Engineer: The target is a DUF4864 domain-containing protein from Alphaproteobacteria, and the binder is a nanobody.

Target: MDNAGAAILVRTTLSALNDANRTGNYTVFRDLAAPGFRDANSAARLAEQFADLRGRNLNLAPVAVIAPQFTLPPTIDQRGMLRMAGIFPTRPLQVTFQMLFSRNGDEWRLIGIAVDTPPAPANS

Starting nanobody: QVQLVESGGGLVQVGGSLRLSCVVSGSFANLIEIGWYRQAPGKRREMVADIVNDDSINYAGSVKGRFTISRDNAKKTSYLQMNNVKPEDTGVYYCRLSGVYDYWGQGTQVTVSS

Folding the sequences together gives this model.
Amino acid sequence: MDNAGAAILVRTTLSALNDANRTGNYTVFRDLAAPGFRDANSAARLAEQFADLRGRNLNLAPVAVIAPQFTLPPTIDQRGMLRMAGIFPTRPLQVTFQMLFSRNGDEWRLIGIAVDTPPAPANS
Amino acid sequence: QVQLVESGGGLVQVGGSLRLSCVVSGSFANLIEIGWYRQAPGKRREMVADIVNDDSINYAGSVKGRFTISRDNAKKTSYLQMNNVKPEDTGVYYCRLSGVYDYWGQGTQVTVSS
Repeated sequence: MDNAGAAILVRTTLSALNDANRTGNYTVFRDLAAPGFRDANSAARLAEQFADLRGRNLNLAPVAVIAPQFTLPPTIDQRGMLRMAGIFPTRPLQVTFQMLFSRNGDEWRLIGIAVDTPPAPANS
Repeated sequence: QVQLVESGGGLVQVGGSLRLSCVVSGSFANLIEIGWYRQAPGKRREMVADIVNDDSINYAGSVKGRFTISRDNAKKTSYLQMNNVKPEDTGVYYCRLSGVYDYWGQGTQVTVSS
């Protein structure tokens, strides 16, 4: 998978999470994921897991237009899982992501995610 | 930031039991692979047990039937139940959360004495 295809996966995943955070409805975010993720995480459980990010006023909308900077380029591991990590260089907080996808038929579906909002680094 | 803290290590007699815990913190949902590794003095770190998504549990042959890995997703905690311990089980036990990056705890010492 090239960086353009990976950016689509990242942006669509974060957009679904952003909508879930804004509405309190995690059903769509859960149902887009792989069966293992979906079976391990009820919508109510996801609301609890992301409550901390909501308390930090996380706004993921800018990821729709800002290009990600991959810190780990899209790589398929020995188990056949697609791994990627990176940063959307937004200010005053950047959005970092770590995502793991499993192959389900002809598509990649989310199996793991971590999102954080560290302060943007000082300009050099 | 994801952090892992192990606890529950200590001195245990041969044939005894000990339960290790690994608490995971950070803003995440389902960083899927959690496991336990150990390192004896002068040896390489080796896998003891892992859970790969909800469907697969793997054990090293040397601990199969004696150790049990489990997790409590609500508490973001993994457990390693060590039963019928042997002198060969002595070492520093590390939990590992594997996803995009590997996260390791600081380790907890287990010492098996006769």

What is the site like?

Analyst: It spans helices, strands and nearby loops, mixing hydrophobic and charged residues. All structures and outcomes here are computed predictions, not measurements. Numbering runs sequentially along each chain rather than by an antibody scheme. Each design is compared with the parent, the best so far.

Engineer: What do A29V and E33D in CDR1 do, with V100P in CDR3?

Analyst: The starting nanobody has no reliable placement, so its residues have no assignable contacts. The modelled interface is essentially unchanged. Adding a branch, shortening an acid and stiffening CDR3 leave the placement uncertain.

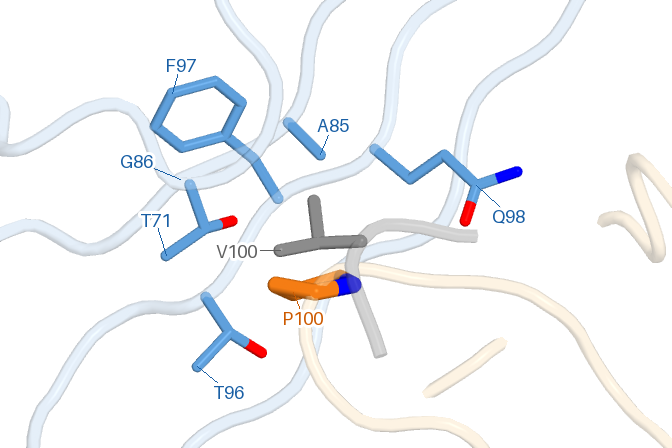
V100P near target Ala85 and Gln98, with the old binder laid onto the new pose, the old side chain gray, the new orange and target residues blue. The close-ups each come from a single predicted structure, whose polar contacts are dashed; the text counts only contacts that most of the models share.

Engineer: And L31Q in CDR1, with G99R and Y103I in CDR3?

Analyst: These add polarity and charge and remove a ring. The modelled interface deteriorates, with no dependable contacts to explain why.

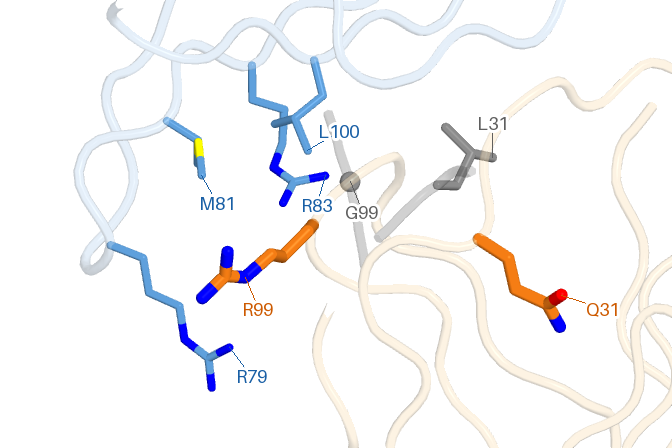
L31Q and G99R, overlaid near target Arg79, Met81 and Arg83.

Engineer: What about I32Y, D54N and S98Y, one in each CDR?

Analyst: Two rings arrive and a negative charge goes. The modelled interface stays about level, and the nanobody remains unsettled.

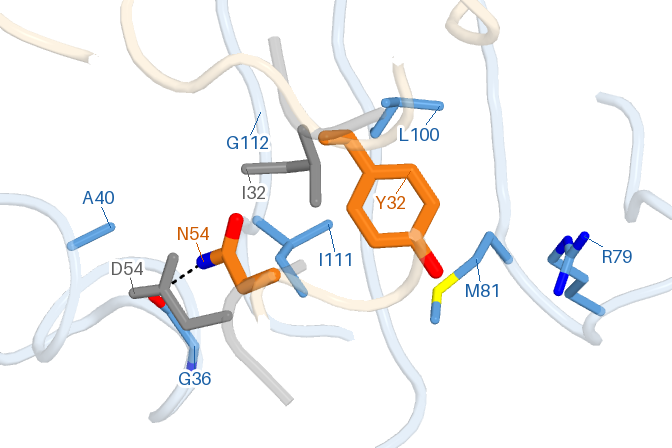
I32Y and D54N near target Ala40, Met81 and Ile111.

Engineer: How do A29N, L31D and Y101M fare?

Analyst: CDR1 becomes more polar, and CDR3 trades a ring for a flexible chain. Here the modelled interface deteriorates, though the geometry is too uncertain to supply a cause.

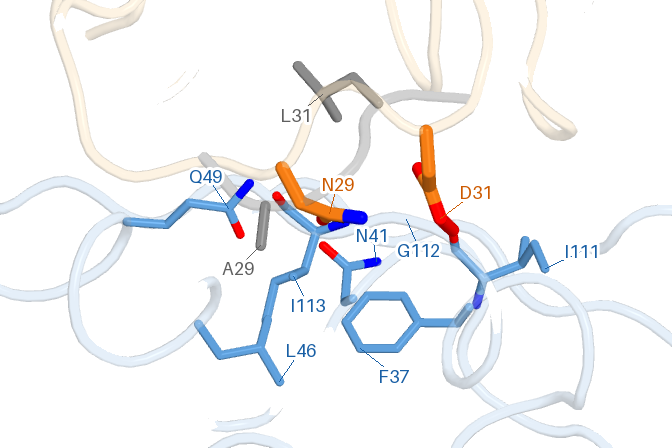
A29N and L31D near target Phe37, Asn41 and Ile113.

Engineer: And L31I, D54E and V100P?

Analyst: Two conservative substitutions accompany the proline. They make no real difference to the modelled interface, which is still ill defined.

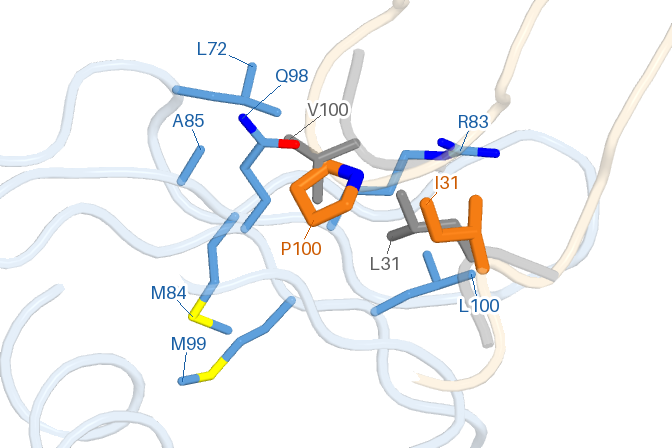
V100P and L31I near target Leu72, Arg83 and Gln98.

Engineer: What about F28P in CDR1, with V52I and D54L in CDR2?

Analyst: CDR1 gains a backbone constraint and CDR2 becomes more hydrophobic. The modelled interface neither improves nor deteriorates appreciably, and no clear orientation emerges.

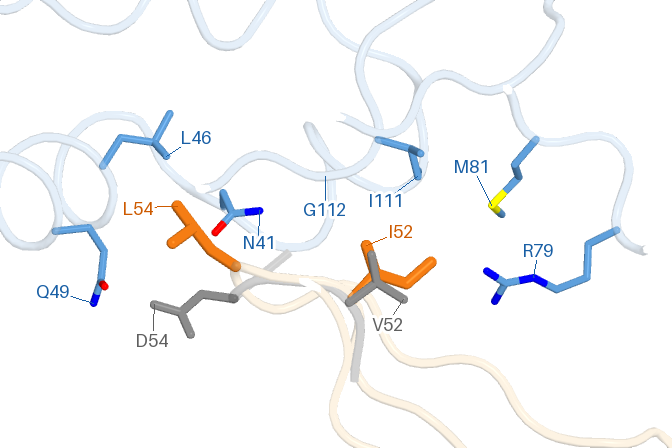
V52I and D54L, overlaid near target Asn41, Met81 and Ile111.

Engineer: What follows from F28S, V52K and V100W?

Analyst: Aromatic bulk leaves CDR1 and enters CDR3, while CDR2 gains a positive charge. The modelled interface deteriorates, for reasons the uncertain structure cannot show.

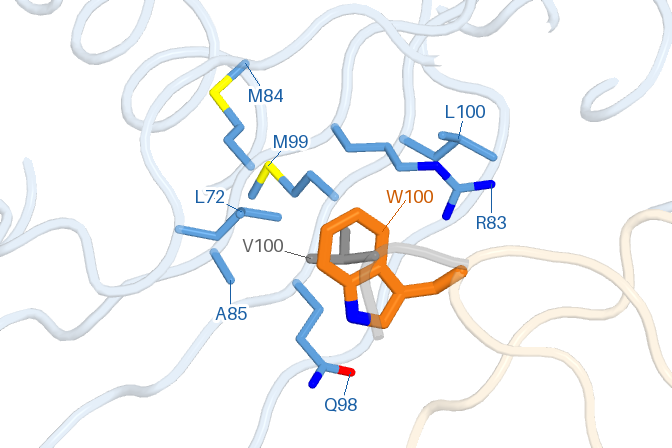
V100W near target Leu72, Arg83 and Gln98.

Engineer: And S27G, L31I and Y101L?

Analyst: These loosen the CDR1 backbone and remove a CDR3 ring. The modelled interface deteriorates. Both designs replacing binder Tyr101 have lost ground, but neither isolates it or offers trustworthy contacts.

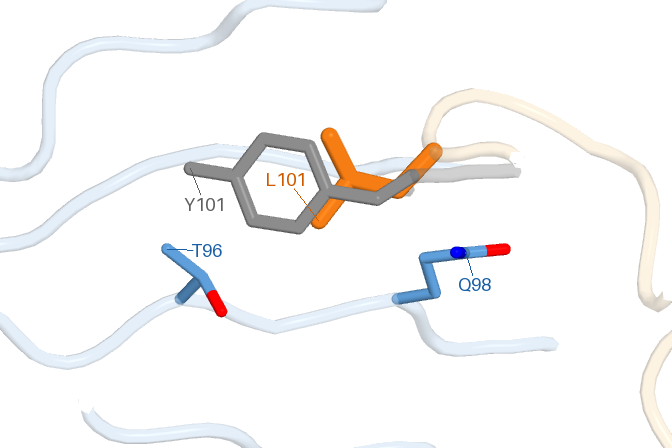
Y101L, overlaid near target Thr96 and Gln98.

Engineer: What about I32V, N53I and G99F?

Analyst: The parent is still the starting sequence, so the old residues have no known partners. The modelled interface improves greatly, and this design becomes the parent. Binder Val32 rests on target Leu100, and binder Ile53 on target Met81. Binder Phe99 lies against target Gln98, Leu100, Gly112, Ile113 and Ala114, while its backbone hydrogen-bonds to target Arg79. The small glycine and alanine probably leave room for a flat ring on the strands, though credit belongs to the substitutions jointly.

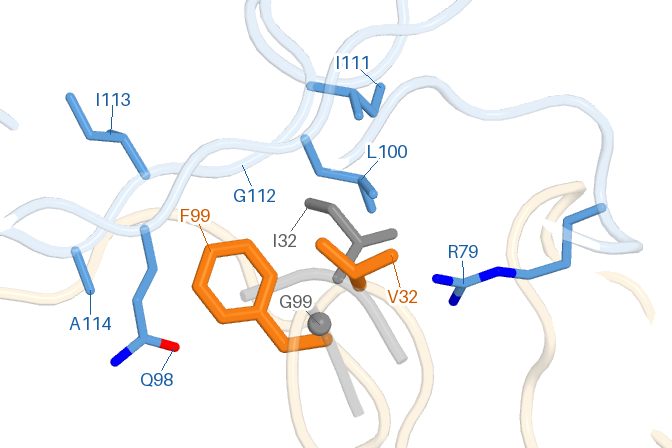
G99F and I32V near target Gln98, Leu100, Gly112 and Ala114.

Engineer: How do F28R, N30G and E33M fare, all in CDR1?

Analyst: Binder Phe28 touches target Ala114. Binder Asn30 meets target Phe37 and hydrogen-bonds to the target's Ile111 backbone, and binder Glu33 forms a salt bridge with target Arg79. The modelled interface holds about steady, so the parent stays.

The nanobody shifts, and its Arg28 forms salt bridges with target Asp52 and Asp116 but sits near the like-charged Arg56. Binder Gly30 has no stable partner, and binder Met33 touches target Arg79, whose salt bridge passes to binder Asp50. The new charge pairs may merely offset the losses, which include a backbone bond to target Val115.

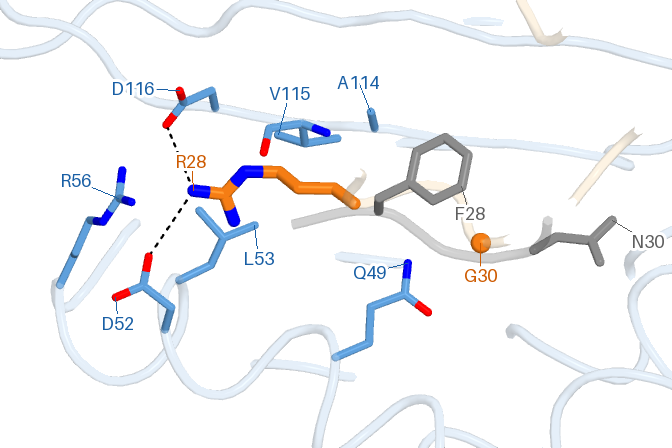
F28R and N30G near target Asp52, Arg56 and Asp116.

Engineer: And A29K, N30G and Y101R?

Analyst: Binder Ala29 sits against target Phe37 and Phe50 and pairs backbones with target Ile113. Binder Asn30 contacts target Phe37 and Ile111, and binder Tyr101 covers target Ala85 and Gln98. With these replaced, the modelled interface deteriorates.

Binder Lys29 keeps alanine's contacts and adds target Gln49, but binder Gly30 only grazes the surface, and binder Arg101 exchanges the ring's packing for a hydrogen bond to target Thr71. Lost packing plausibly contributes, as may the loss of the backbone bond to target Val115.

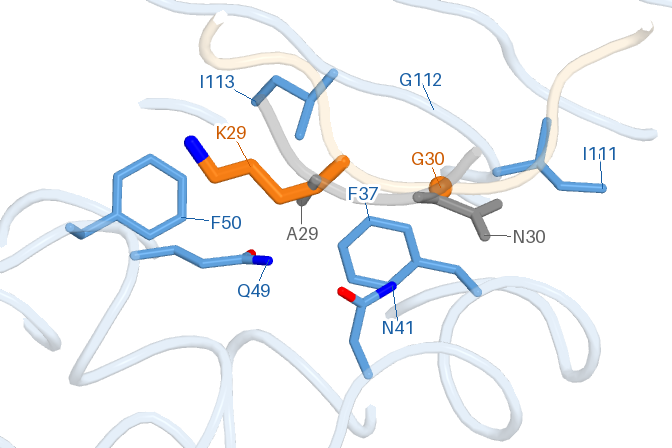
A29K and N30G near target Phe37, Phe50 and Ile113.

Engineer: What do F28Y, L31P and V100I do?

Analyst: Binder Phe28 touches target Ala114, and binder Leu31 has no consistent partner. Binder Val100 contacts target Gln98 and Met99, with a backbone bond to target Arg83. The modelled interface improves by a wide margin, making this the parent.

Binder Ile100 reaches target Leu72, Arg83, Ala85 and Gln98, and its backbone now bonds to that glutamine. Binder Tyr28 keeps the old ring's contact, while Pro31 makes no lasting one. Elsewhere, binder Asn30 gains a hydrogen bond to target Asn41, and the salt bridge to target Arg79 disappears. Fuller strand coverage and a proline-stiffened CDR1 could both help.

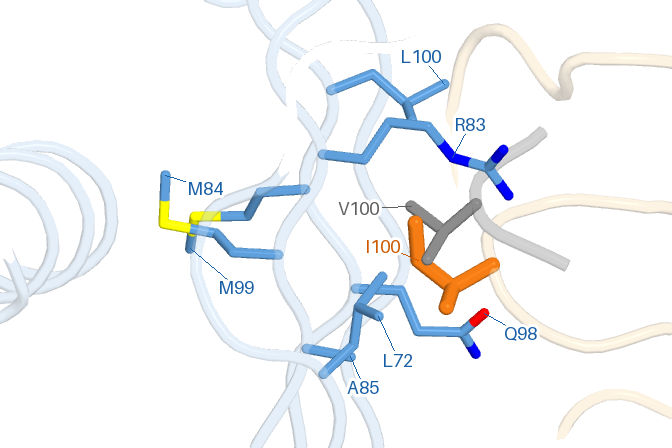
V100I near target Leu72, Arg83, Ala85 and Gln98.

Engineer: What about S27I, A29N and F99I?

Analyst: Binder Ser27 touches target Phe50 and Leu53, and binder Ala29 target Phe37. Their backbones pair with target Val115 and Ile113 respectively. Binder Phe99 covers target Gln98 and Gly112 through Ala114. The modelled interface deteriorates sharply.

The nanobody moves and both backbone pairings vanish. Its Ile27 only brushes the target, its Asn29 ends up on target Ala114, and its Ile99 misses target Gly112. Bulkier CDR1 residues may keep the loop from lying along the target strand, though losing the ring could matter too.

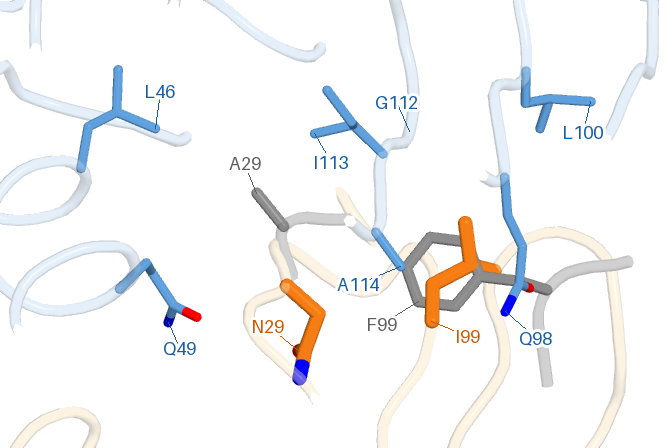
F99I and A29N near target Gln98, Ile113 and Ala114.

Engineer: And Y28H, A29V and I100L?

Analyst: Binder Tyr28 meets target Ala114, binder Ala29 target Phe37 and Ile113, and binder Ile100 the patch around target Ala85. The modelled interface deteriorates heavily.

In a shifted pose, binder His28 lies on target Phe50 and Leu53 in place of binder Ser27, and binder Val29 loses the backbone pairing. The binder's new Leu100 still packs broadly, so disruption of CDR1 seems the likelier cause.

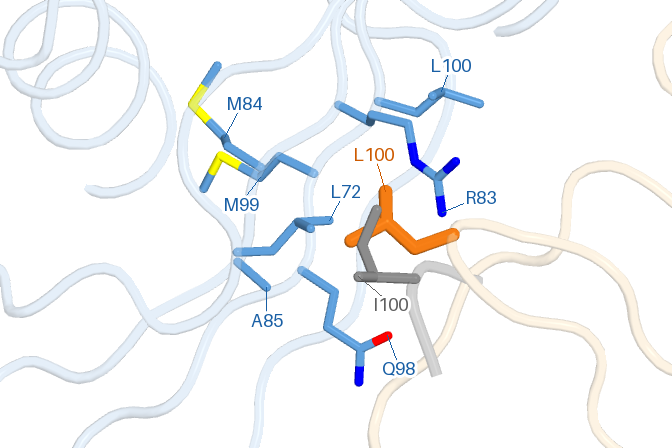
I100L near target Leu72, Met84, Ala85 and Gln98.

Engineer: How do S27D, I100Y and Y101A fare?

Analyst: Binder Ser27 contacts target Phe50, Leu53 and Val115, and binder Ile100 target Leu72, Arg83, Ala85 and Gln98. Binder Tyr101 shares those last two and hydrogen-bonds to target Thr71. The modelled interface improves, and these substitutions enter the parent.

Binder Asp27 keeps serine's contacts and adds a salt bridge to target Arg56 and a hydrogen bond to the target's Leu53 backbone, despite the like charge of target Asp52 nearby. Binder Tyr100 extends to target Pro73 and Met84, hydrogen-bonding to the target's Thr75 and Pro73 backbone. Binder Ala101 retains only a backbone bond to target Gln98. The added polar bonds probably outweigh its lost contacts.

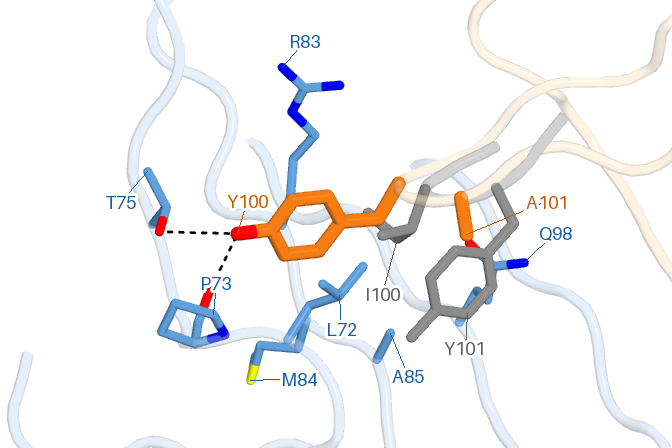
I100Y and Y101A near target Leu72, Pro73, Thr75 and Gln98.

Engineer: What follows from N30L, F99M and Y100M?

Analyst: Binder Asn30 touches target Phe37 and hydrogen-bonds to target Asn41 and Ile111, while binder Phe99 and Tyr100 cover the strands. The modelled interface deteriorates severely, and the nanobody can no longer be placed reliably. Leucine cannot make asparagine's side-chain hydrogen bonds, and flexible methionines may be poor stand-ins for rings, but these effects cannot be separated.

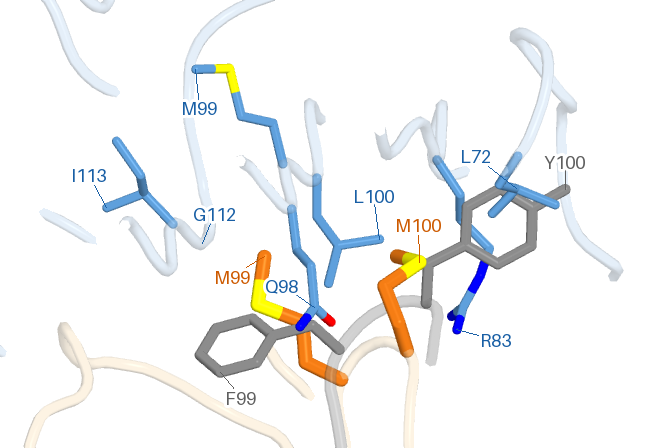
Y100M and F99M near target Leu72, Arg83, Gln98 and Gly112.

Engineer: And D27N, F99L and Y103F?

Analyst: Binder Asp27 pairs with target Arg56, and binder Phe99 covers the patch including target Leu100. Binder Tyr103 touches target Ala114 and hydrogen-bonds to target Gln98 and Asp116. The modelled interface deteriorates greatly.

Binder Asn27 loses the salt bridge and the hydrogen bond to target Leu53, binder Leu99 no longer reaches target Leu100, and binder Phe103 simply leans on target Gln98. Binder Asn30 also slips off target Phe37. The charge, ring and hydroxyl may each matter, modest as the substitutions look.

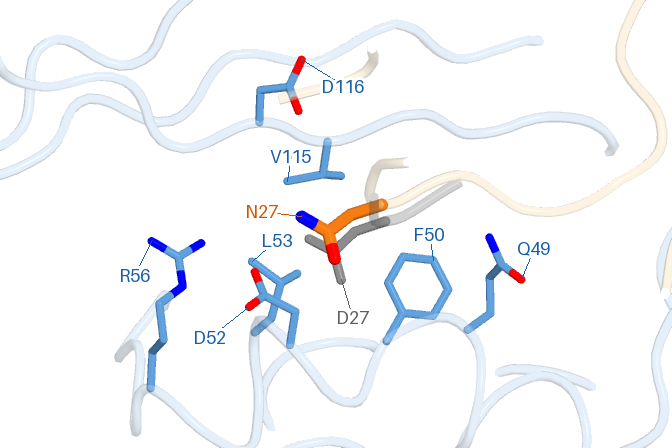
D27N near target Phe50, Asp52, Leu53 and Arg56.

Engineer: Which design is best overall?

Analyst: The one carrying S27D, F28Y, L31P, I32V, N53I, G99F, V100Y and Y101A. Its modelled interface is confidently placed and greatly improved over the start.

Final nanobody: QVQLVESGGGLVQVGGSLRLSCVVSGDYANPVEIGWYRQAPGKRREMVADIVIDDSINYAGSVKGRFTISRDNAKKTSYLQMNNVKPEDTGVYYCRLSFYADYWGQGTQVTVSS

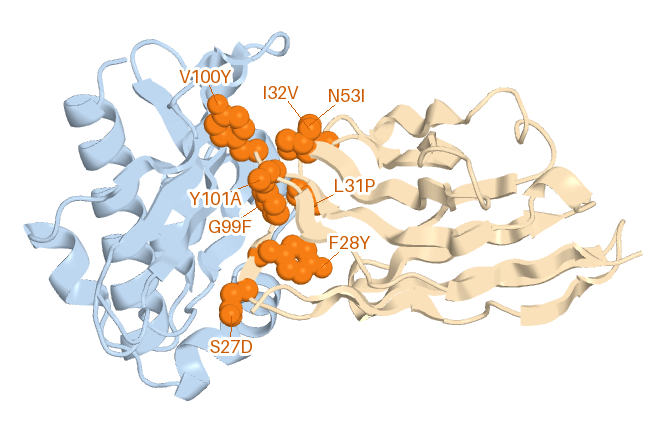
The whole final complex, with the target pale blue, the binder pale orange and side chains that differ from the start as orange spheres.

Engineer: What does this target want from a binder?

Analyst: Substitutions come in groups, so each preference is an inference. In CDR3, the predictions favor aromatics on the target's strands: Phe99 over target Leu100 and Gly112 through Ala114, Tyr100 reaching target Pro73 and Thr75, and Tyr103 bonding to target Gln98 and Asp116. Alongside Tyr100, binder position 101 can be small. Aliphatic residues at binder positions 32 and 53 suit target Met81.

In CDR1, they favor a backbone paired with target Ile113 and Val115, an acid at 27 facing target Arg56, an aromatic at 28, a small alanine at 29, a hydrogen-bonding asparagine at 30 and possibly proline at 31. They disfavor designs that enlarge binder Ala29, replace the Phe99 ring with an aliphatic chain, or strip the polar groups from the binder's Asp27, Tyr100 and Tyr103.